Shaping a nanobody against a SpoVT-AbrB domain protein

The surface this nanobody covers is made mostly of strands and loops, with aromatic and aliphatic side chains lying among polar and positively charged ones. It belongs to a SpoVT-AbrB domain-containing protein from Thermoproteaceae. All structures and binding outcomes here are computer predictions, not measurements.

The target sequence: MRRRGAVGFLVTELPYRVKVYSNFQVLIPASLVRALDIVNLRYVNITFRFNGVTETIEGARLLRTRHTDSRQFTIPKELREKYGIRPGDYIEIISIKPL

The starting nanobody: QVQLVESGGGLVQAGGSLRLSCAASGRISGIINMGWYRQAPGKQRELVAAITDVGSTDYGDFVKGRFTISRGNAKNTVYLQMNSLSVEDTAVYYCAAIAIVPDEDDPSLIVAKHYWGQGTQVTVSS

Co-folded model of the target and the binder:
Amino acid sequence: MRRRGAVGFLVTELPYRVKVYSNFQVLIPASLVRALDIVNLRYVNITFRFNGVTETIEGARLLRTRHTDSRQFTIPKELREKYGIRPGDYIEIISIKPL
Amino acid sequence: QVQLVESGGGLVQAGGSLRLSCAASGRISGIINMGWYRQAPGKQRELVAAITDVGSTDYGDFVKGRFTISRGNAKNTVYLQMNSLSVEDTAVYYCAAIAIVPDEDDPSLIVAKHYWGQGTQVTVSS
Repeated sequence: MRRRGAVGFLVTELPYRVKVYSNFQVLIPASLVRALDIVNLRYVNITFRFNGVTETIEGARLLRTRHTDSRQFTIPKELREKYGIRPGDYIEIISIKPL
Repeated sequence: QVQLVESGGGLVQAGGSLRLSCAASGRISGIINMGWYRQAPGKQRELVAAITDVGSTDYGDFVKGRFTISRGNAKNTVYLQMNSLSVEDTAVYYCAAIAIVPDEDDPSLIVAKHYWGQGTQVTVSS
């Protein structure tokens, strides 16, 4: 099997454990976006796990930058305050589905 | 804006060991993974070892258990322990990382970018 991830790795499957960055952004790597066939979606439902609790962001906006198929979304203020999610924490993305 | 600094290269006898280190510095929101590639004269650059921010590792097929990548206690630092070295391991070893940085067009967004160090020479003599 070929390497996975960024350097030597390609992330192609869920669940995917990922760091929450500054401004509560979460990055979905380009390889995962392509594997899930979500390159053309602007809004999705995202189910994630944090500290044993499973939660869904309904209608999450997938943001993009130039020249990459990676996507990013922001953890809503309501959810991050409710669960105490901070930059530097990890979440586990369980599913990403069309609306 | 991100710099990777390698150290630990040098000359070593066949069968010997060497430890490489790499530290990333600059305006970094996060590191997805770090590792090493190597390039011998006349050959293509090839993966040696990589480690993710959650500790998952990958190695080039030629490593065959001889090398170990690990994260250091220092922020954004990785080490490569190289044991049982042979002449075929002679190459320039490049630290590489995928770092999360602010997007150049919209700094409220993030982007993953690849960065390379300048390389450190490892020479294995018979």

Numbering runs sequentially along each chain rather than following an antibody scheme. Every substitution is in the nanobody, and each mutant is compared with the baseline, the best design so far.

The first mutant combines A96S and I110R in CDR3. Ala96 has no consistent partner, while Ile110 nestles against target Tyr21, Gln25 and Leu27 and makes a backbone hydrogen bond to Gln72. Predicted affinity falls sharply, and no reliable bound structure emerges. Arginine probably suits this largely nonpolar patch poorly, though the serine may contribute.

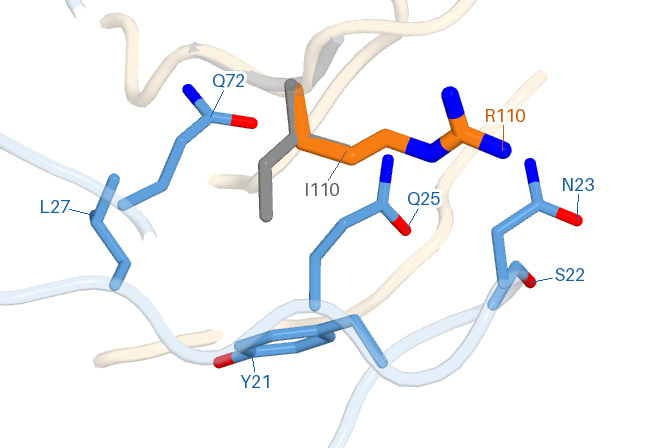
I110R overlaid on the baseline near target Tyr21, Gln25 and Leu27, with the old side chain gray, the new one orange and target residues blue. Only one of the repeated predictions is pictured each time, with dashes for its possible hydrogen bonds; the text goes by what most predictions agree on, which may be fewer bonds.

I110S alters the same isoleucine alone. Predicted binding is weaker, and the nanobody's placement is uncertain. Serine is likely too small and polar to cover target Tyr21 and Leu27.

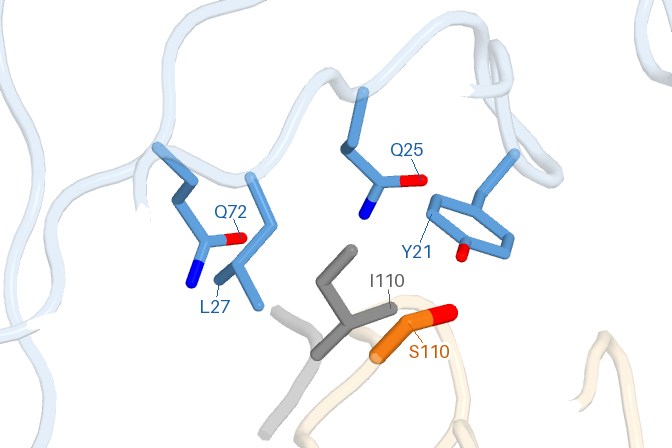
I110S overlaid on the baseline beside target Tyr21, Gln25, Leu27 and Gln72.

Next come G30V in CDR1 and D58Q in CDR2, where the old residues only graze target Tyr21 and Gly8, respectively. Predicted affinity is about level, so the baseline stays. Val30 finds no regular partner and Gln58 brushes target Phe9 and Leu10, suggesting that neither contributes much.

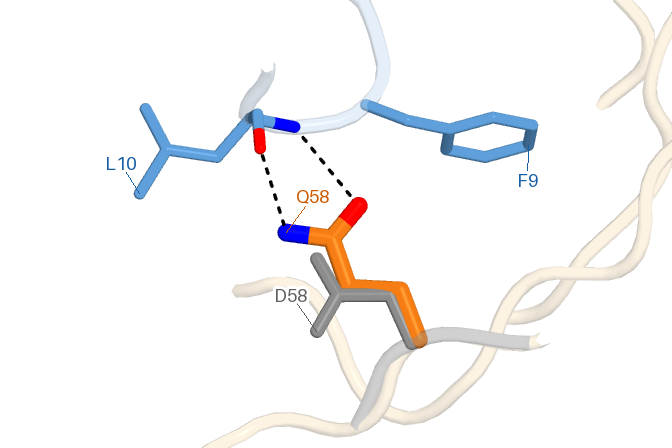
D58Q near target Phe9 and Leu10, with the baseline overlaid on the new pose.

I100L and I110N replace two CDR3 isoleucines that both lean on target Tyr21. This mutant is expected to be a much weaker binder, and it has no dependable pose. Like serine, asparagine at 110 puts a polar group where a nonpolar one seems needed. Leucine's effect cannot be separated out.

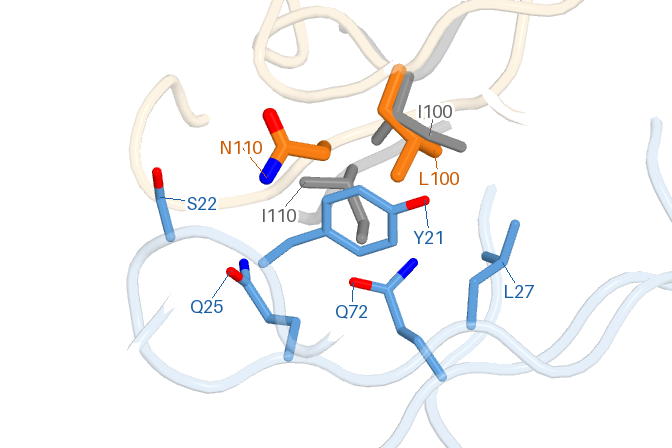
I100L and I110N overlaid on the baseline near target Tyr21, Gln25 and Leu27.

G30R and D53Y change the glycine near target Tyr21 and a CDR2 aspartate that rests against and hydrogen-bonds to target Tyr90. The pair is predicted to be highly damaging. Without a trustworthy structure, crowding at 30 and loss of the hydrogen bond at 53 remain guesses.

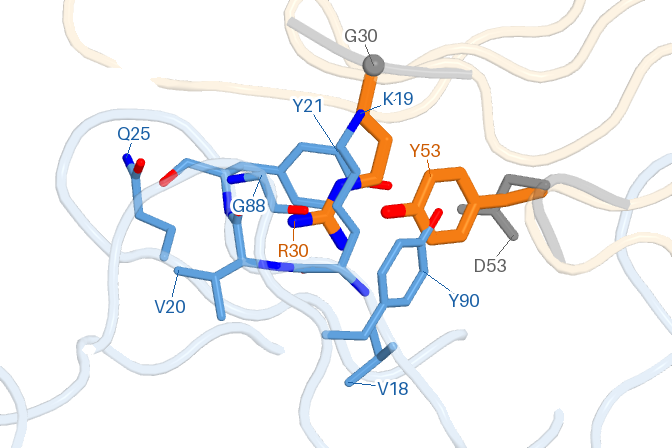
G30R and D53Y overlaid on the baseline near target Lys19, Tyr21 and Tyr90.

D58N removes the charge from the aspartate that skims target Gly8. It is predicted to be tolerated, with no gain, and is not kept. Asparagine makes the same faint contact, so this charge appears unimportant.

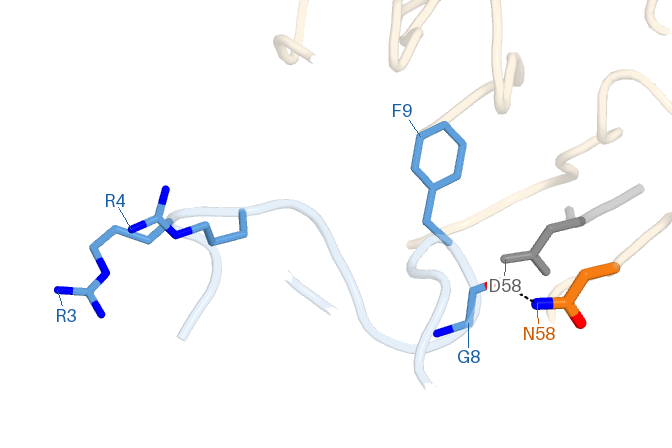
D58N near target Arg3, Arg4, Gly8 and Phe9.

N33I and D103I introduce two isoleucines. In CDR1, Asn33 has no persistent contact in this baseline, while Asp103 in CDR3 lies against target Thr65. Predicted affinity falls. The complex is too uncertain to show why, though either site may prefer a side chain that can hydrogen-bond.

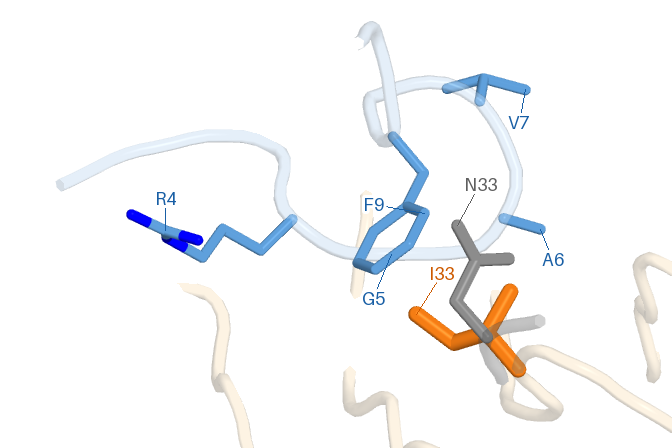
N33I near target Arg4, Val7 and Phe9.

I100V trims one carbon from the isoleucine resting on target Tyr21. Predicted affinity rises sharply, and this mutant becomes the baseline. Val100 touches both Tyr21 and Leu27 of the target, and the nanobody's Ser29 now also meets Tyr21. The shorter side chain may let CDR1 and CDR3 settle together around that ring while keeping the contact nonpolar.

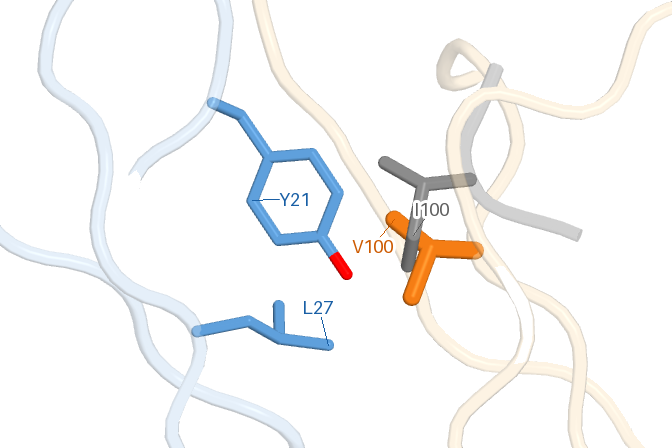
I100V beside target Tyr21 and Leu27.

N33E and V111T follow. In the new baseline, Asn33 sits against target Phe9 and hydrogen-bonds to its backbone, while Val111 in CDR3 contacts target Thr68. Predicted binding is much weaker. The nanobody shifts, Glu33 touches Phe9 without the hydrogen bond, and Thr111 only brushes target Thr65 and Thr68. Glutamate is longer than asparagine and lacks its hydrogen bond donor, which may explain part of the loss.

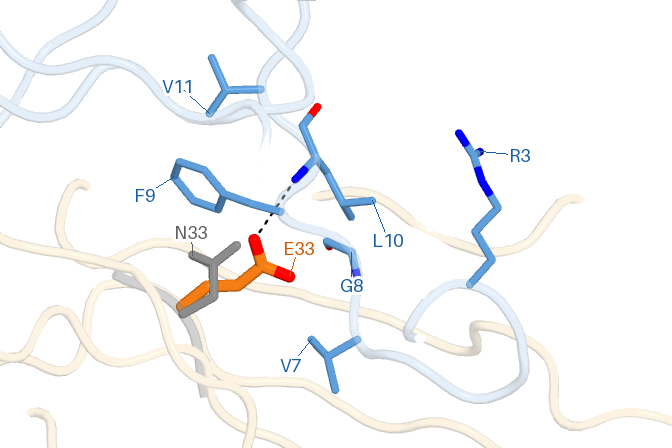
N33E near target Gly8, Phe9, Leu10 and Val11.

D58G and D103Y replace the aspartates beside target Gly8 and Thr65, respectively. The mutant is expected to be a stronger binder, and both substitutions carry forward. Gly58 just reaches target Val7, while Tyr103 lies along target Thr65 and Arg66 and hydrogen-bonds to the Arg66 backbone. Tyrosine, with its broad ring and hydroxyl, is the likelier contributor, although neither change is tested alone.

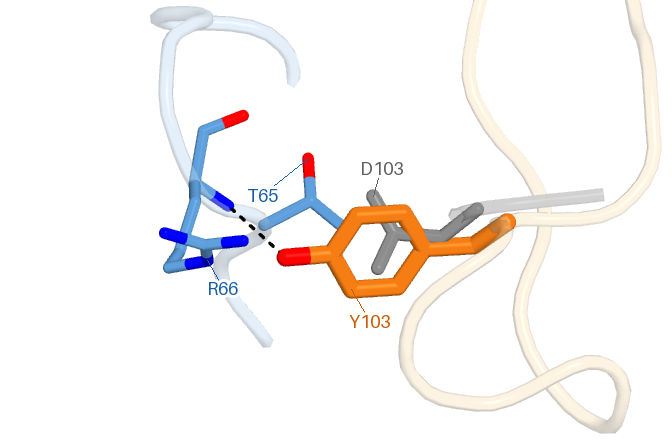
D103Y beside target Thr65 and Arg66.

D53Q and Y103E alter the residues hydrogen-bonded to target Tyr90 and the Arg66 backbone. Predicted affinity falls steeply. Gln53 contacts target Arg17 instead of Tyr90, and Glu103 trades the tyrosine's contacts for a salt bridge with Arg66. That charge pair apparently cannot repay what the two sites lose.

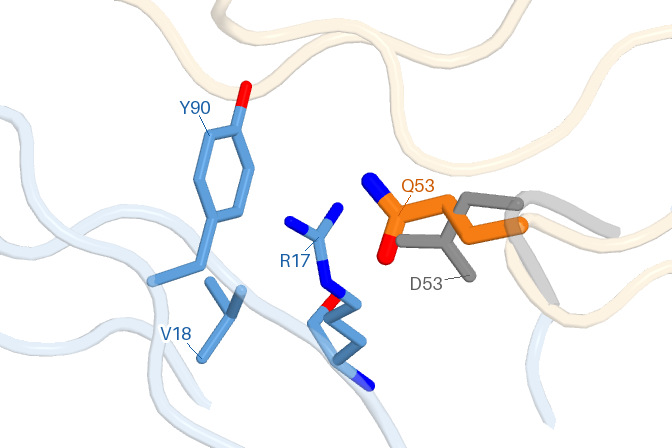
D53Q near target Arg17 and Tyr90, with the baseline overlaid on the new pose.

G30W and Y103Q replace the glycine bordering target Tyr21 and the tyrosine on target Thr65 and Arg66. Together they are predicted to be severely damaging, and no clear binding mode emerges. Tryptophan may be too bulky at 30, and glutamine lacks the ring's flat surface.

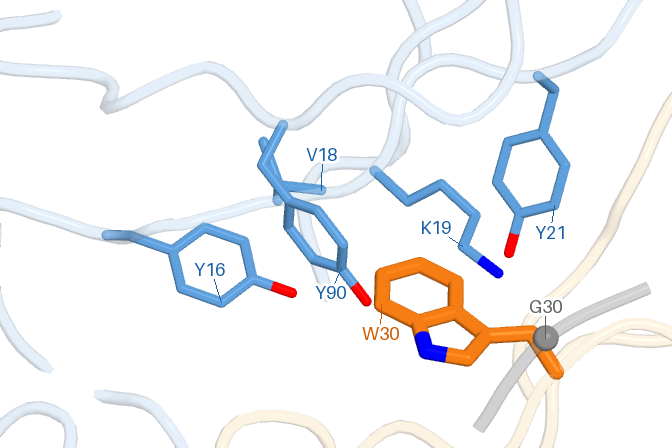
G30W near target Lys19, Tyr21 and Tyr90.

I32T changes a CDR1 residue lightly touching target Val11, Tyr16, Leu27 and Pro29, while V100M changes the valine on target Tyr21. Predicted binding is far weaker, with the pose unresolved. Methionine may undo valine's compact fit, while threonine offers less nonpolar surface to mostly hydrophobic neighbors.

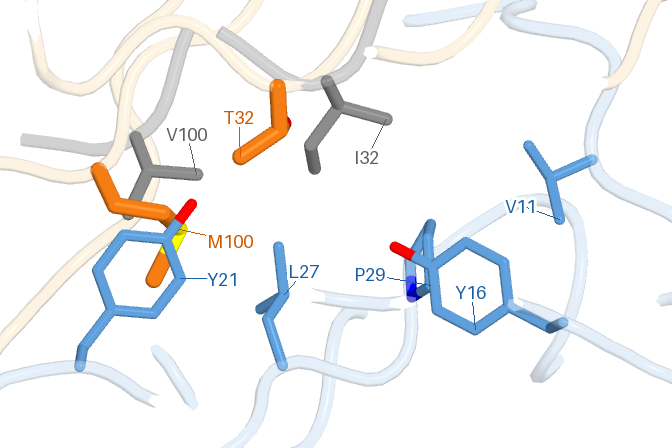
I32T and V100M among target Val11, Tyr16, Tyr21, Leu27 and Pro29.

S29L comes with A112E. Ser29 in CDR1 contacts target Tyr21 and makes a backbone hydrogen bond to Lys19, while Ala112 in CDR3 meets target Leu27. Predicted affinity rises greatly, and both join the baseline. Leu29 keeps serine's contacts, and Glu112 reaches target Leu27, Pro29 and Ser70 and hydrogen-bonds to the backbone of Ala30, in a helix. Glutamate's reach and leucine's larger nonpolar surface could both help.

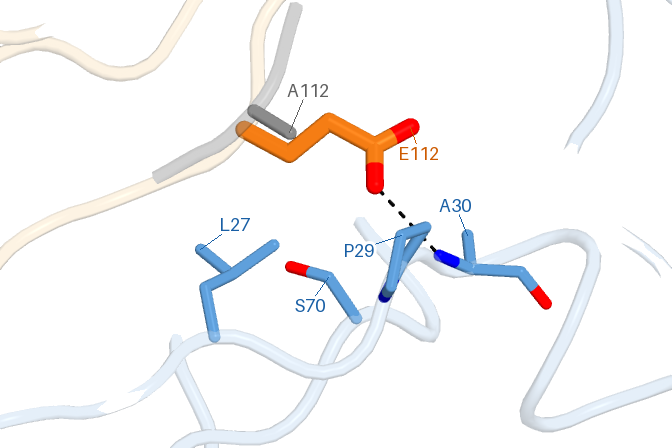
A112E beside target Leu27, Pro29, Ala30 and Ser70.

V54G and E112P replace a CDR2 valine lying against target Arg17 and Tyr90, and the glutamate bonded to target Ala30. The result is expected to be a far weaker binder. Gly54 scarcely reaches Arg17, and Pro112 keeps target Leu27 and Ser70 but loses Pro29 and the hydrogen bond. Thinner contact at both sites probably explains the drop.

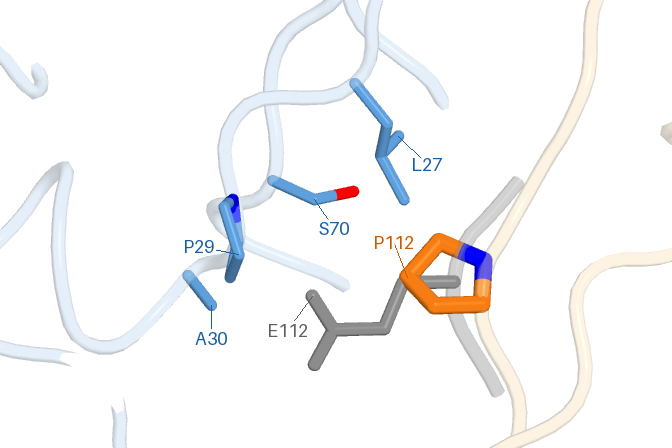
E112P beside target Leu27, Pro29, Ala30 and Ser70.

G30P and I110M revisit the glycine near target Tyr21 and the isoleucine spanning target Tyr21, Gln25 and Leu27. Predicted binding weakens greatly. Both new residues touch Tyr21, but Met110 loses Gln25 and Leu27, and the nanobody's Leu29 loses its contacts. Methionine may lack the needed branched shape, and proline may distort CDR1.

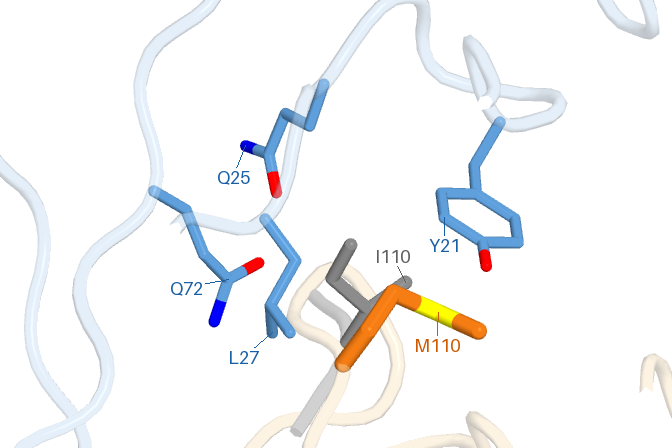
I110M beside target Tyr21, Gln25, Leu27 and Gln72.

L29W and V111I enlarge the leucine at target Lys19 and Tyr21 and the valine now skimming target Leu27, Thr65 and Thr68. Predicted affinity falls, so the baseline stands. Trp29 keeps leucine's contacts and Ile111 sits more firmly on the two threonines, so the contacts do not explain the loss.

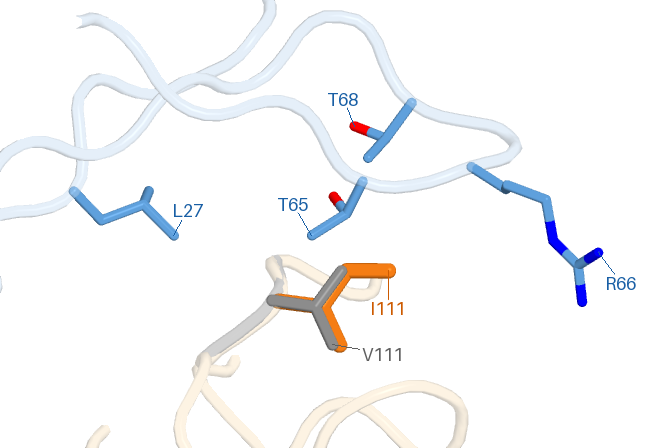
V111I near target Leu27, Thr65, Arg66 and Thr68.

The best design overall carries S29L, D58G, I100V, D103Y and A112E. Its interface is modelled with confidence, and its predicted binding is far stronger than that of the starting nanobody.

Its sequence: QVQLVESGGGLVQAGGSLRLSCAASGRILGIINMGWYRQAPGKQRELVAAITDVGSTGYGDFVKGRFTISRGNAKNTVYLQMNSLSVEDTAVYYCAAIAVVPYEDDPSLIVEKHYWGQGTQVTVSS

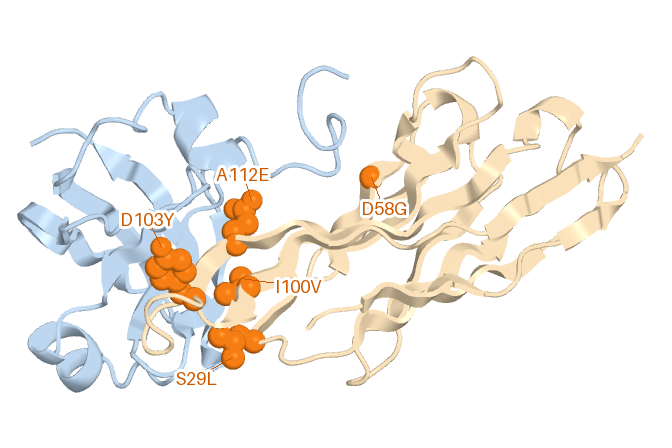
The final complex, with the target pale blue, the nanobody pale orange and side chains that differ from the start as orange spheres.

Against this target, the predictions favor compact, branched nonpolar side chains around its Tyr21 and Leu27. Valine at nanobody position 100 and isoleucine at 110 have the clearest support, since both were examined through single substitutions. Paired changes suggest leucine at 29, tyrosine at 103 along target Thr65 and Arg66, and glutamate at 112 reaching the backbone of target Ala30. They also favor keeping Asn33 against target Phe9, and Asp53 and Val54 against target Tyr90. Position 58 appears permissive.

The predictions argue most directly against a polar residue at 110 or a side chain larger than valine at 100. With less certainty, they discourage arginine, tryptophan or proline at 30, and giving up a close, hydrogen-bonded fit for a salt bridge.